Substitutions in a minibinder against an Asgard Ssb-like OB fold protein

The target is the Asgard group's single-stranded DNA binding protein Ssb-like OB fold domain-containing protein, or possibly one domain of it: MLERFPYLKISDVEIGEDVPELAVRVMKVGHPRIIRTRTGKKTQLTEVLLGDETGTTILTLWGFREAEDLAAGKIIKITDGWAKEWQGKMQLTLGRSGKMEEVPDDGTIPSTREIIEENKEDKHIK

The starting design is a minibinder of 92 residues: QYVIAILRFRGNIYIFRISLDGEAGLRSLDSFTNSLVRIINEADGVEVEEEEGEEEAEGEEAEEVDDETQRFFQSYLFIFRTNRRIVRRRAQ

Here is the predicted structure of the unmutated complex.
Amino acid sequence: MLERFPYLKISDVEIGEDVPELAVRVMKVGHPRIIRTRTGKKTQLTEVLLGDETGTTILTLWGFREAEDLAAGKIIKITDGWAKEWQGKMQLTLGRSGKMEEVPDDGTIPSTREIIEENKEDKHIK
Amino acid sequence: QYVIAILRFRGNIYIFRISLDGEAGLRSLDSFTNSLVRIINEADGVEVEEEEGEEEAEGEEAEEVDDETQRFFQSYLFIFRTNRRIVRRRAQ
Repeated sequence: MLERFPYLKISDVEIGEDVPELAVRVMKVGHPRIIRTRTGKKTQLTEVLLGDETGTTILTLWGFREAEDLAAGKIIKITDGWAKEWQGKMQLTLGRSGKMEEVPDDGTIPSTREIIEENKEDKHIK
Repeated sequence: QYVIAILRFRGNIYIFRISLDGEAGLRSLDSFTNSLVRIINEADGVEVEEEEGEEEAEGEEAEEVDDETQRFFQSYLFIFRTNRRIVRRRAQ
């Protein structure tokens, strides 16, 4: 039984790309807030700060999410996600077919503290 | 035990009763935030027609709402904090 990390790291993701498989540490789960969609409908948005050894990014969750047990410190695997642009920054979303699930922490992704220290030299953010 | 939330939004007053009992309090808070979203849409004349869950397809472009609307929705944070503190004290 061989398990490899997804072929993408946060730094590999570019706006407009599919994100077939990505494993990351949940660094912070934001509070839901209200936003307006293109059609004028208001809906809830939750932003989750994710990190790995290459950088950090934001995952956007819409409306009610399966993230009830989502918490800082956990490792999640995102499957079939999307990279989008919001307010000039790249962010991830699940879209209609995307999934996320908690996976065991096997130590291959740095701790939140280590990611923060590496992020101070972050070349991922333009 | 419960708290009464009295909120003003766009010239209307909304009154909510929110449970402070542990798990029931969390569900009451969840229901509360959903009610706020509905009120916000109705105030703009947007009829929420849901056959089922809302689709995320509009993620392509999203805009910030005005400060009044955001403050109205964010009222849940104040109530959530109050509810959690009371629950913790009773659990001890």

The site centres on target residues H31 to Q44, a largely strand-forming stretch where hydrophobic I34 and I35 lie among basic R33, R36, R38, K41 and K42. Nearby are target W62, F64, R65, E68 and T93. The binder meets this surface with two helices and the long, acidic loop between them. All structures and binding verdicts here are computed, and none has been checked by experiment.

Each mutant is made from, and compared with, the best design so far, called the incumbent. Residues below belong to the binder unless marked as the target's.

1. In what direction, if any, would Q70V move binding to the target? Prediction: Sharply downward. Q70, on helix 2, hydrogen-bonds to the backbone of target I34, and with valine there the model cannot place the binder reliably. Valine's side chain cannot form that bond and is also less suited to a helix, either of which may explain the loss. The starting design remains the incumbent.

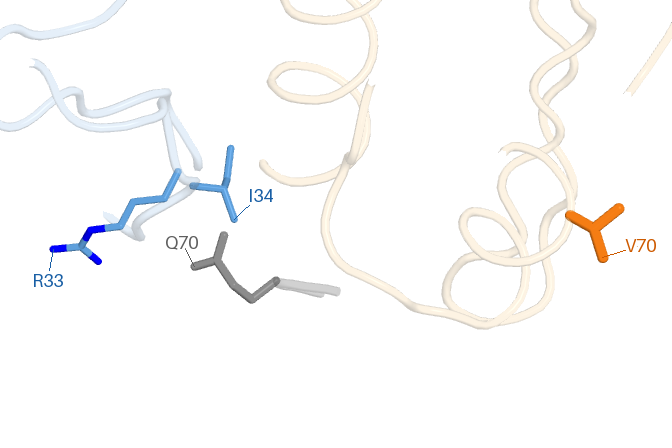
Q70V laid onto the earlier pose near target R33 and I34, with the old side chain gray, the new one orange and target residues blue. These views use one predicted model apiece and draw its polar contacts as dashes; some don't hold up in repeat predictions, and the text doesn't count them.

2. Does E63L disrupt the binder's association with the target? Prediction: Yes, severely. In the loop, E63 pairs backbone to backbone with target R36, rests against it and forms a salt bridge with it. The mutant has no dependable bound arrangement. Leucine keeps the backbone groups but gives up the charge, so it may hold the loop less well against this basic strand. E63 is retained.

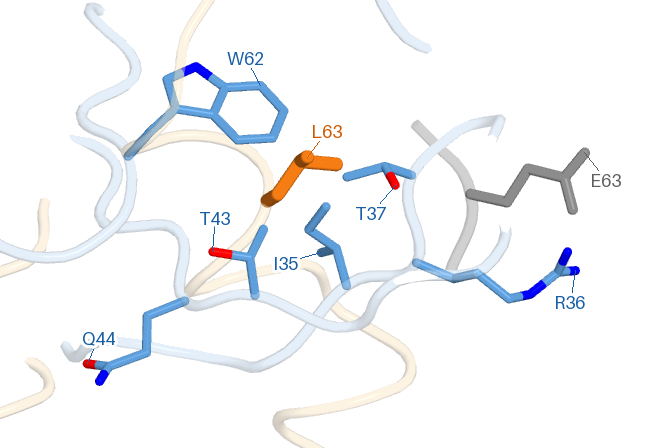
E63L laid onto the earlier pose, with target I35, R36 and T37.

3. Is V48E/Y76F a better binder, a worse binder, or equivalent? Prediction: A better binder. Loop residue V48 only grazes target K41, and E48 has no lasting contact. On helix 2, F76 lies against target F64, whereas Y76 has no steady partner. The binder also shifts, bringing L36 against target F64 and Q70 against target I34. Added hydrophobic packing may help, but this pair cannot show which substitution is responsible. Both pass into the new incumbent.

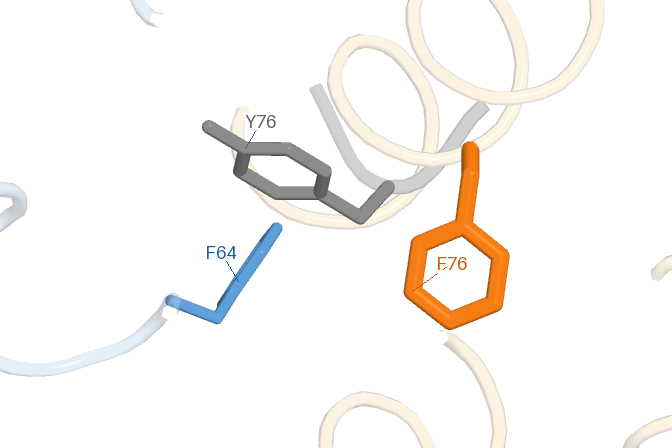
Y76F beside target F64, with the old binder laid onto the new pose.

4. Is the E64Y mutant a weaker or stronger partner for the target? Prediction: Much weaker, it appears. Loop residue E64 forms a salt bridge with target R33, and with tyrosine in its place no convincing complex emerges. That charge pair probably helps anchor the loop in a way a bulky, neutral ring cannot. The incumbent stays.

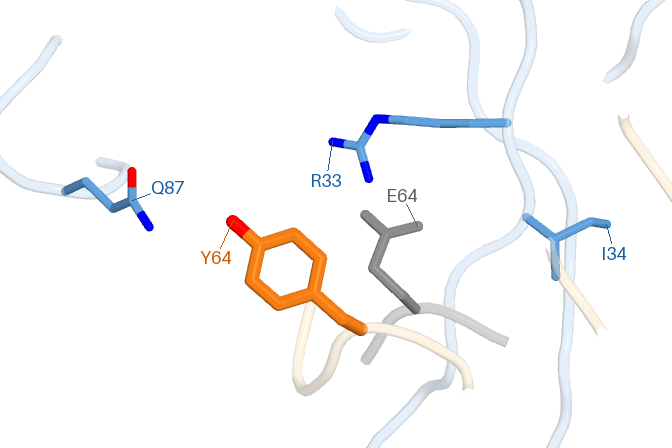
E64Y with target R33, I34 and Q87.

5. Is S19N tolerated without loss of affinity? Prediction: Yes, and modelled affinity even improves. Neither serine nor asparagine at this strand 2 position keeps contact with the target. Elsewhere, R84 loses a hydrogen bond to the backbone of target E68, so the contacts do not explain the gain. S19N joins V48E/Y76F in the incumbent.

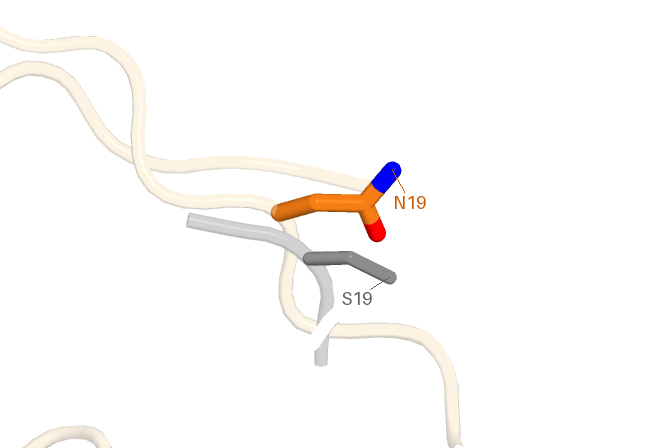
S19N, with no target residue close enough to be drawn.

6. Is the V65Y mutant worth synthesizing if the goal is tighter binding? Prediction: No, it probably binds worse. Like valine, tyrosine at this loop position nestles against target I34, I35, R36 and K42. However, I40 and N41 lose their existing hydrogen bonds to target K42, and N41 stops packing there. New contacts, including a different N41 bond to target K42 and a D44 salt bridge to target R36, do not compensate. The large ring may crowd the place where helix 1 meets the target. V65 is kept.

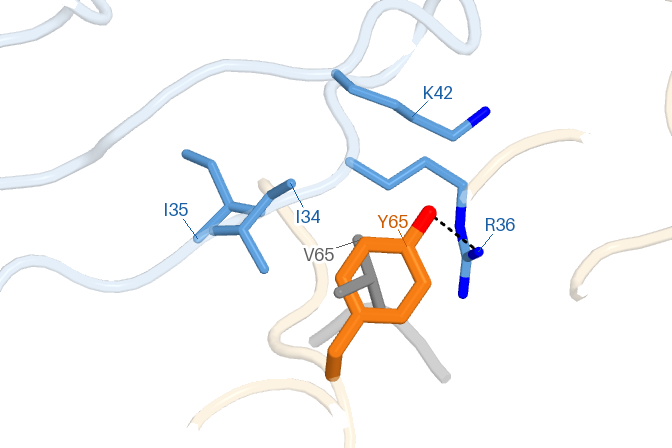
V65Y among target I34, I35, R36 and K42.

7. Which way, if at all, would E56Y/E58V move binding? Prediction: Neither way; it stays about level. In the loop, Y56 keeps glutamate's contact with target W62 and adds target T37, while position 58 moves from target R38 to target W62. R84 regains its bond to the backbone of target E68, but E63 loses its salt bridge to target R36. The gains and losses may cancel, and neither substitution is adopted.

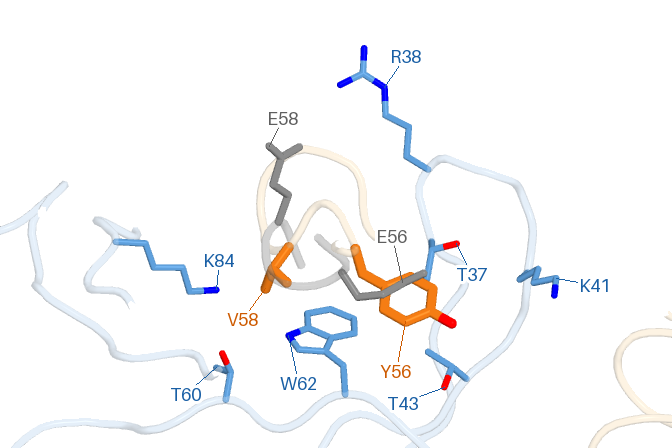
E56Y/E58V with target T37, R38 and W62 among the surrounding residues.

8. Does V65A disrupt association with the target? Prediction: No, association is essentially unaffected. Alanine gives up valine's packing against target I35, R36 and K42, but still touches target I34 and adds a backbone-to-backbone hydrogen bond with it. Among other adjustments, D66 pairs with target K42 and T69 reaches target I34. Taken with V65Y, this suggests that the position accepts shrinking more readily than enlargement. The incumbent keeps valine.

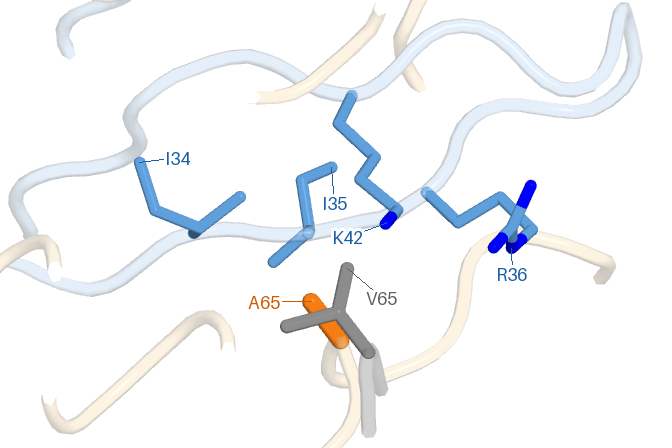
V65A among target I34, I35, R36 and K42.

9. How does E64Y/R81Y rate: better binder, worse binder, or equivalent? Prediction: A far worse binder. In the incumbent, E64 pairs with target R33, and R81 on helix 2 just brushes target P32. The mutant cannot be docked with any certainty. E64Y alone does similar damage and is enough to account for this, leaving the effect of R81Y unknown. Both are dropped.

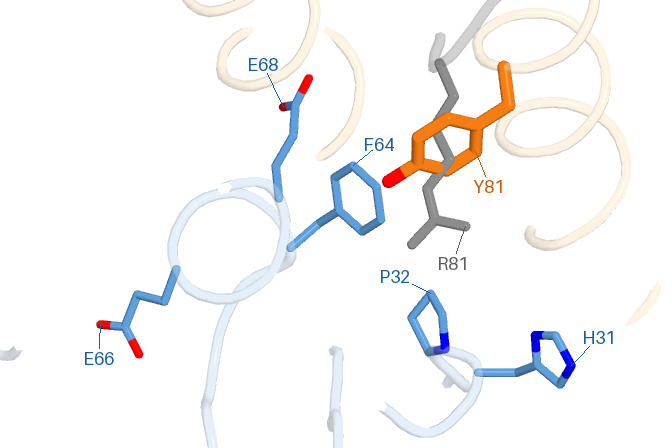
R81Y, from the double mutant, near target H31, P32 and F64.

10. Does A57E make a weaker or stronger partner for the target? Prediction: Weaker, it appears. Loop residue A57 lightly touches target K84, whereas E57 finds no stable partner, and the salt bridge from E63 to target R36 disappears. Another negative charge may unsettle an already acidic loop, though mutant 7 loses the same bridge at no net cost. A57 stays.

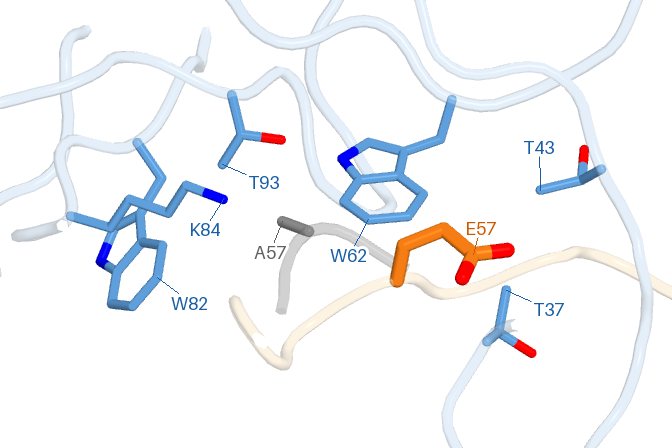
A57E with target T37, W62 and K84 among its neighbours.

11. Is E58D/R85H tolerated without loss of affinity? Prediction: Yes, with expected affinity about unchanged. The shorter aspartate turns the loop's packing contact with target R38 into a salt bridge, while position 85 on helix 2 has no lasting contact before or after. The new pair may gain little because water competes for both charges. The incumbent stands.

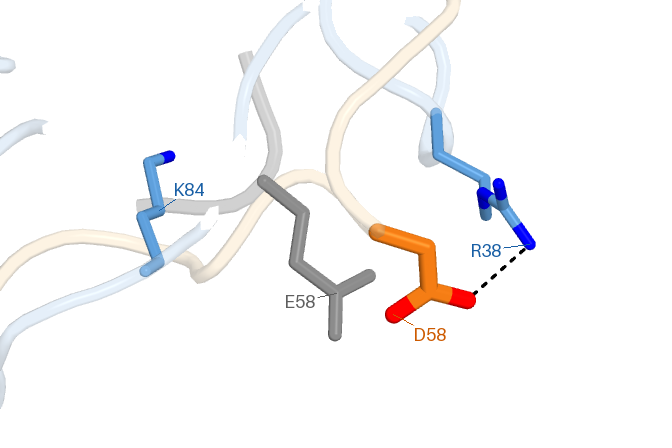
E58D with target R38 and K84.

12. For tighter binding, is the F76Y mutant worth making? Prediction: Yes, likely worth it. In the current incumbent, F76 no longer holds a steady target contact, and the restored tyrosine only skims target R65. Elsewhere, E58 settles against target W62 and hydrogen-bonds to target T93, and R84 bonds to the backbone of target E68. The benefit may therefore be indirect, and it casts doubt on Y76F as the source of the gain in mutant 3. The new incumbent carries V48E/S19N, with tyrosine back at 76.

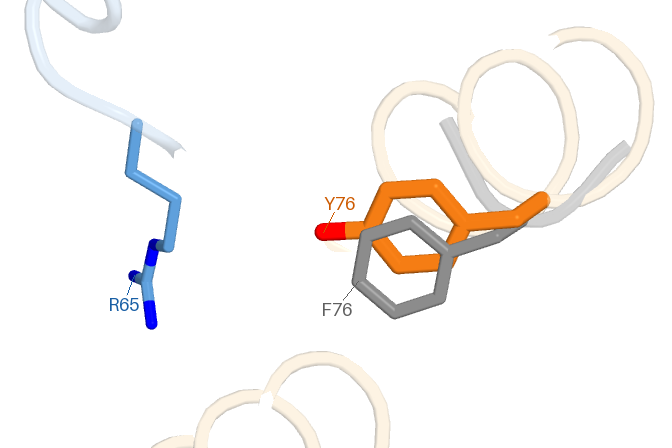
F76Y beside target R65.

13. In what direction, if any, would N41W shift binding? Prediction: Downward. N41, on helix 1, lies against target K42 and hydrogen-bonds to its backbone. Tryptophan leans on target K41 instead, while I40 loses its backbone bond to target K42 and V46 loses contact with target K41. A compact polar side chain seems to fit this close approach better than a large ring. N41 is retained.

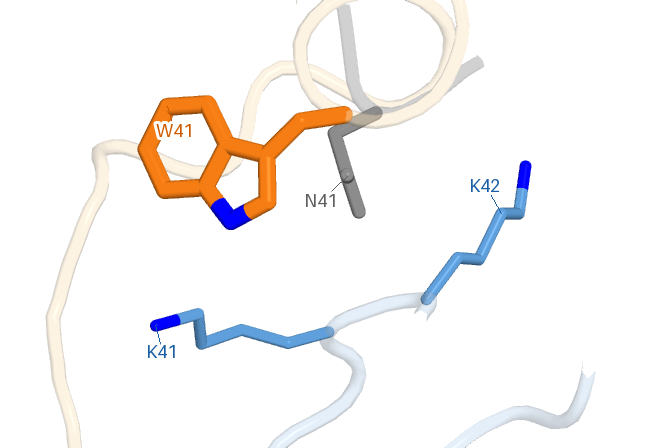
N41W with target K41 and K42.

14. Does D30E/E60A disrupt the binder's association with the target? Prediction: Yes, badly. On helix 1, the salt bridge from D30 to target R65 gives way to E30 packing against target F64. In the loop, E60 rests on target R38, whereas A60 merely grazes target W86. T33 and L36 also lose their hold on target R65 and F64, respectively, although helix 2 gains contacts with target H31 and P32. Helix 1 may be dislodged, but neither substitution can be blamed alone. Both are discarded.

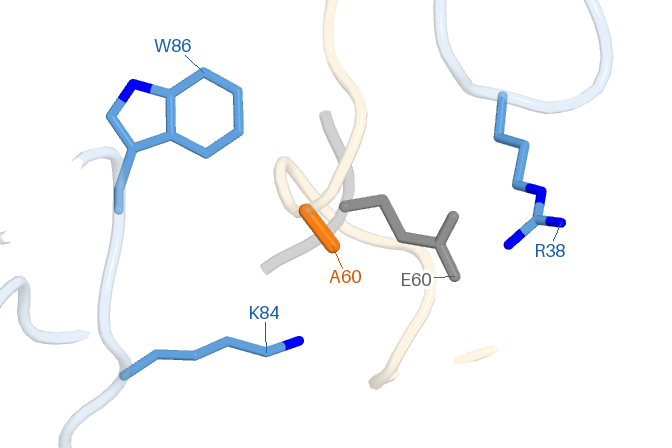
E60A, from the double mutant, with target R38, K84 and W86.

15. Is L26E better, worse, or equivalent as a binder? Prediction: Roughly equivalent. L26, on helix 1, makes no regular contact, while glutamate forms a salt bridge with target R65. R88 also comes close to that same arginine, and repulsion between them may offset the new attraction. The incumbent is unchanged.

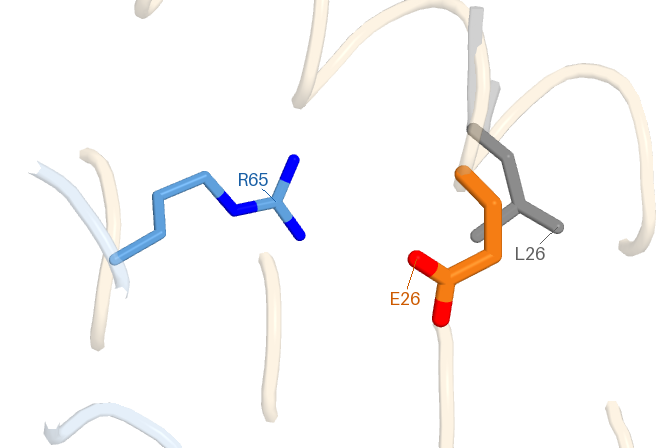
L26E beside target R65.

16. Is the I15T mutant a weaker or stronger partner for the target? Prediction: Apparently neither. This strand 2 position has no persistent target contact with either side chain. Elsewhere, E55 gains a salt bridge to target R96 and V46 loses its packing against target K41, with little net effect. I15T is not carried forward.

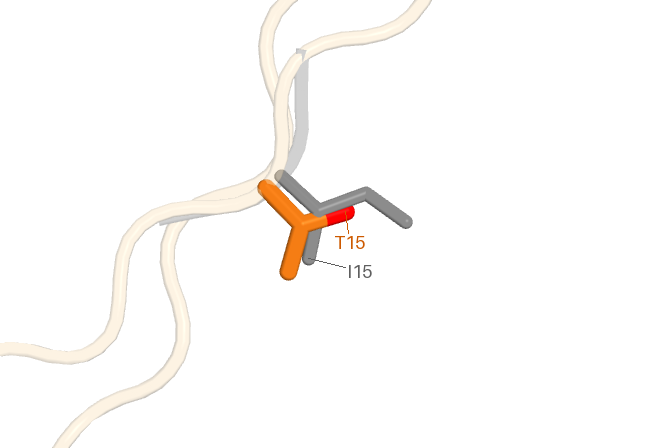
I15T, with no target residue near enough to be drawn.

The best design overall is mutant 12, which differs from the start only by S19N/V48E and is predicted to bind far better: QYVIAILRFRGNIYIFRINLDGEAGLRSLDSFTNSLVRIINEADGVEEEEEEGEEEAEGEEAEEVDDETQRFFQSYLFIFRTNRRIVRRRAQ

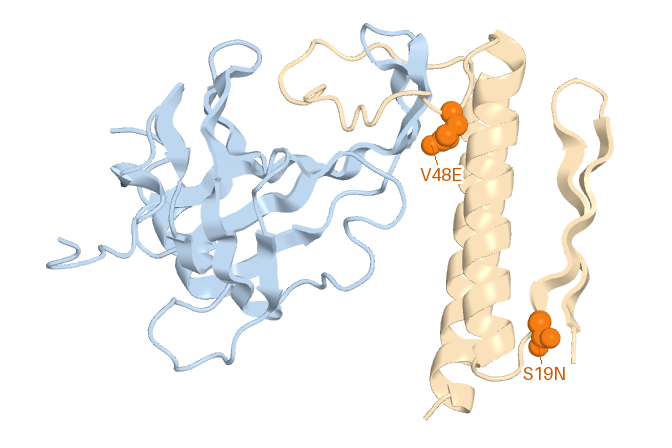
The whole final complex, with the target pale blue, the binder pale orange and the S19N and V48E side chains as orange spheres.

What does this target want from a binder? The predictions favor an acidic loop laid along its basic strand, with E64 available to target R33 and E63 pairing with the backbone of target R36. Uncharged replacements at either position are very costly, even though neither salt bridge persists in the final model. They also favor amide side chains that reach the target's backbone: Q70 to target I34, and N41 to target K42. At position 65, beside target I34, a small side chain such as valine or alanine fares better than tyrosine.

Around these positions, the final model packs L36, V37, I40 and F73 against target F64. It pairs D30 with target R65, D44 with target R36 and K42, and R84 and R88 with target E68, although none of these binder residues is tested alone. The predictions prefer tyrosine to phenylalanine at 76 in the final background. They also favor N19 and E48 together, for reasons that direct contacts do not reveal.

The changes to avoid, on these predictions, are hydrophobic replacements at 63, 64 and 70, large rings at 41 and 65, another acid at 57, and the D30E/E60A combination. Extra packing or a new salt bridge does not by itself ensure better computed binding.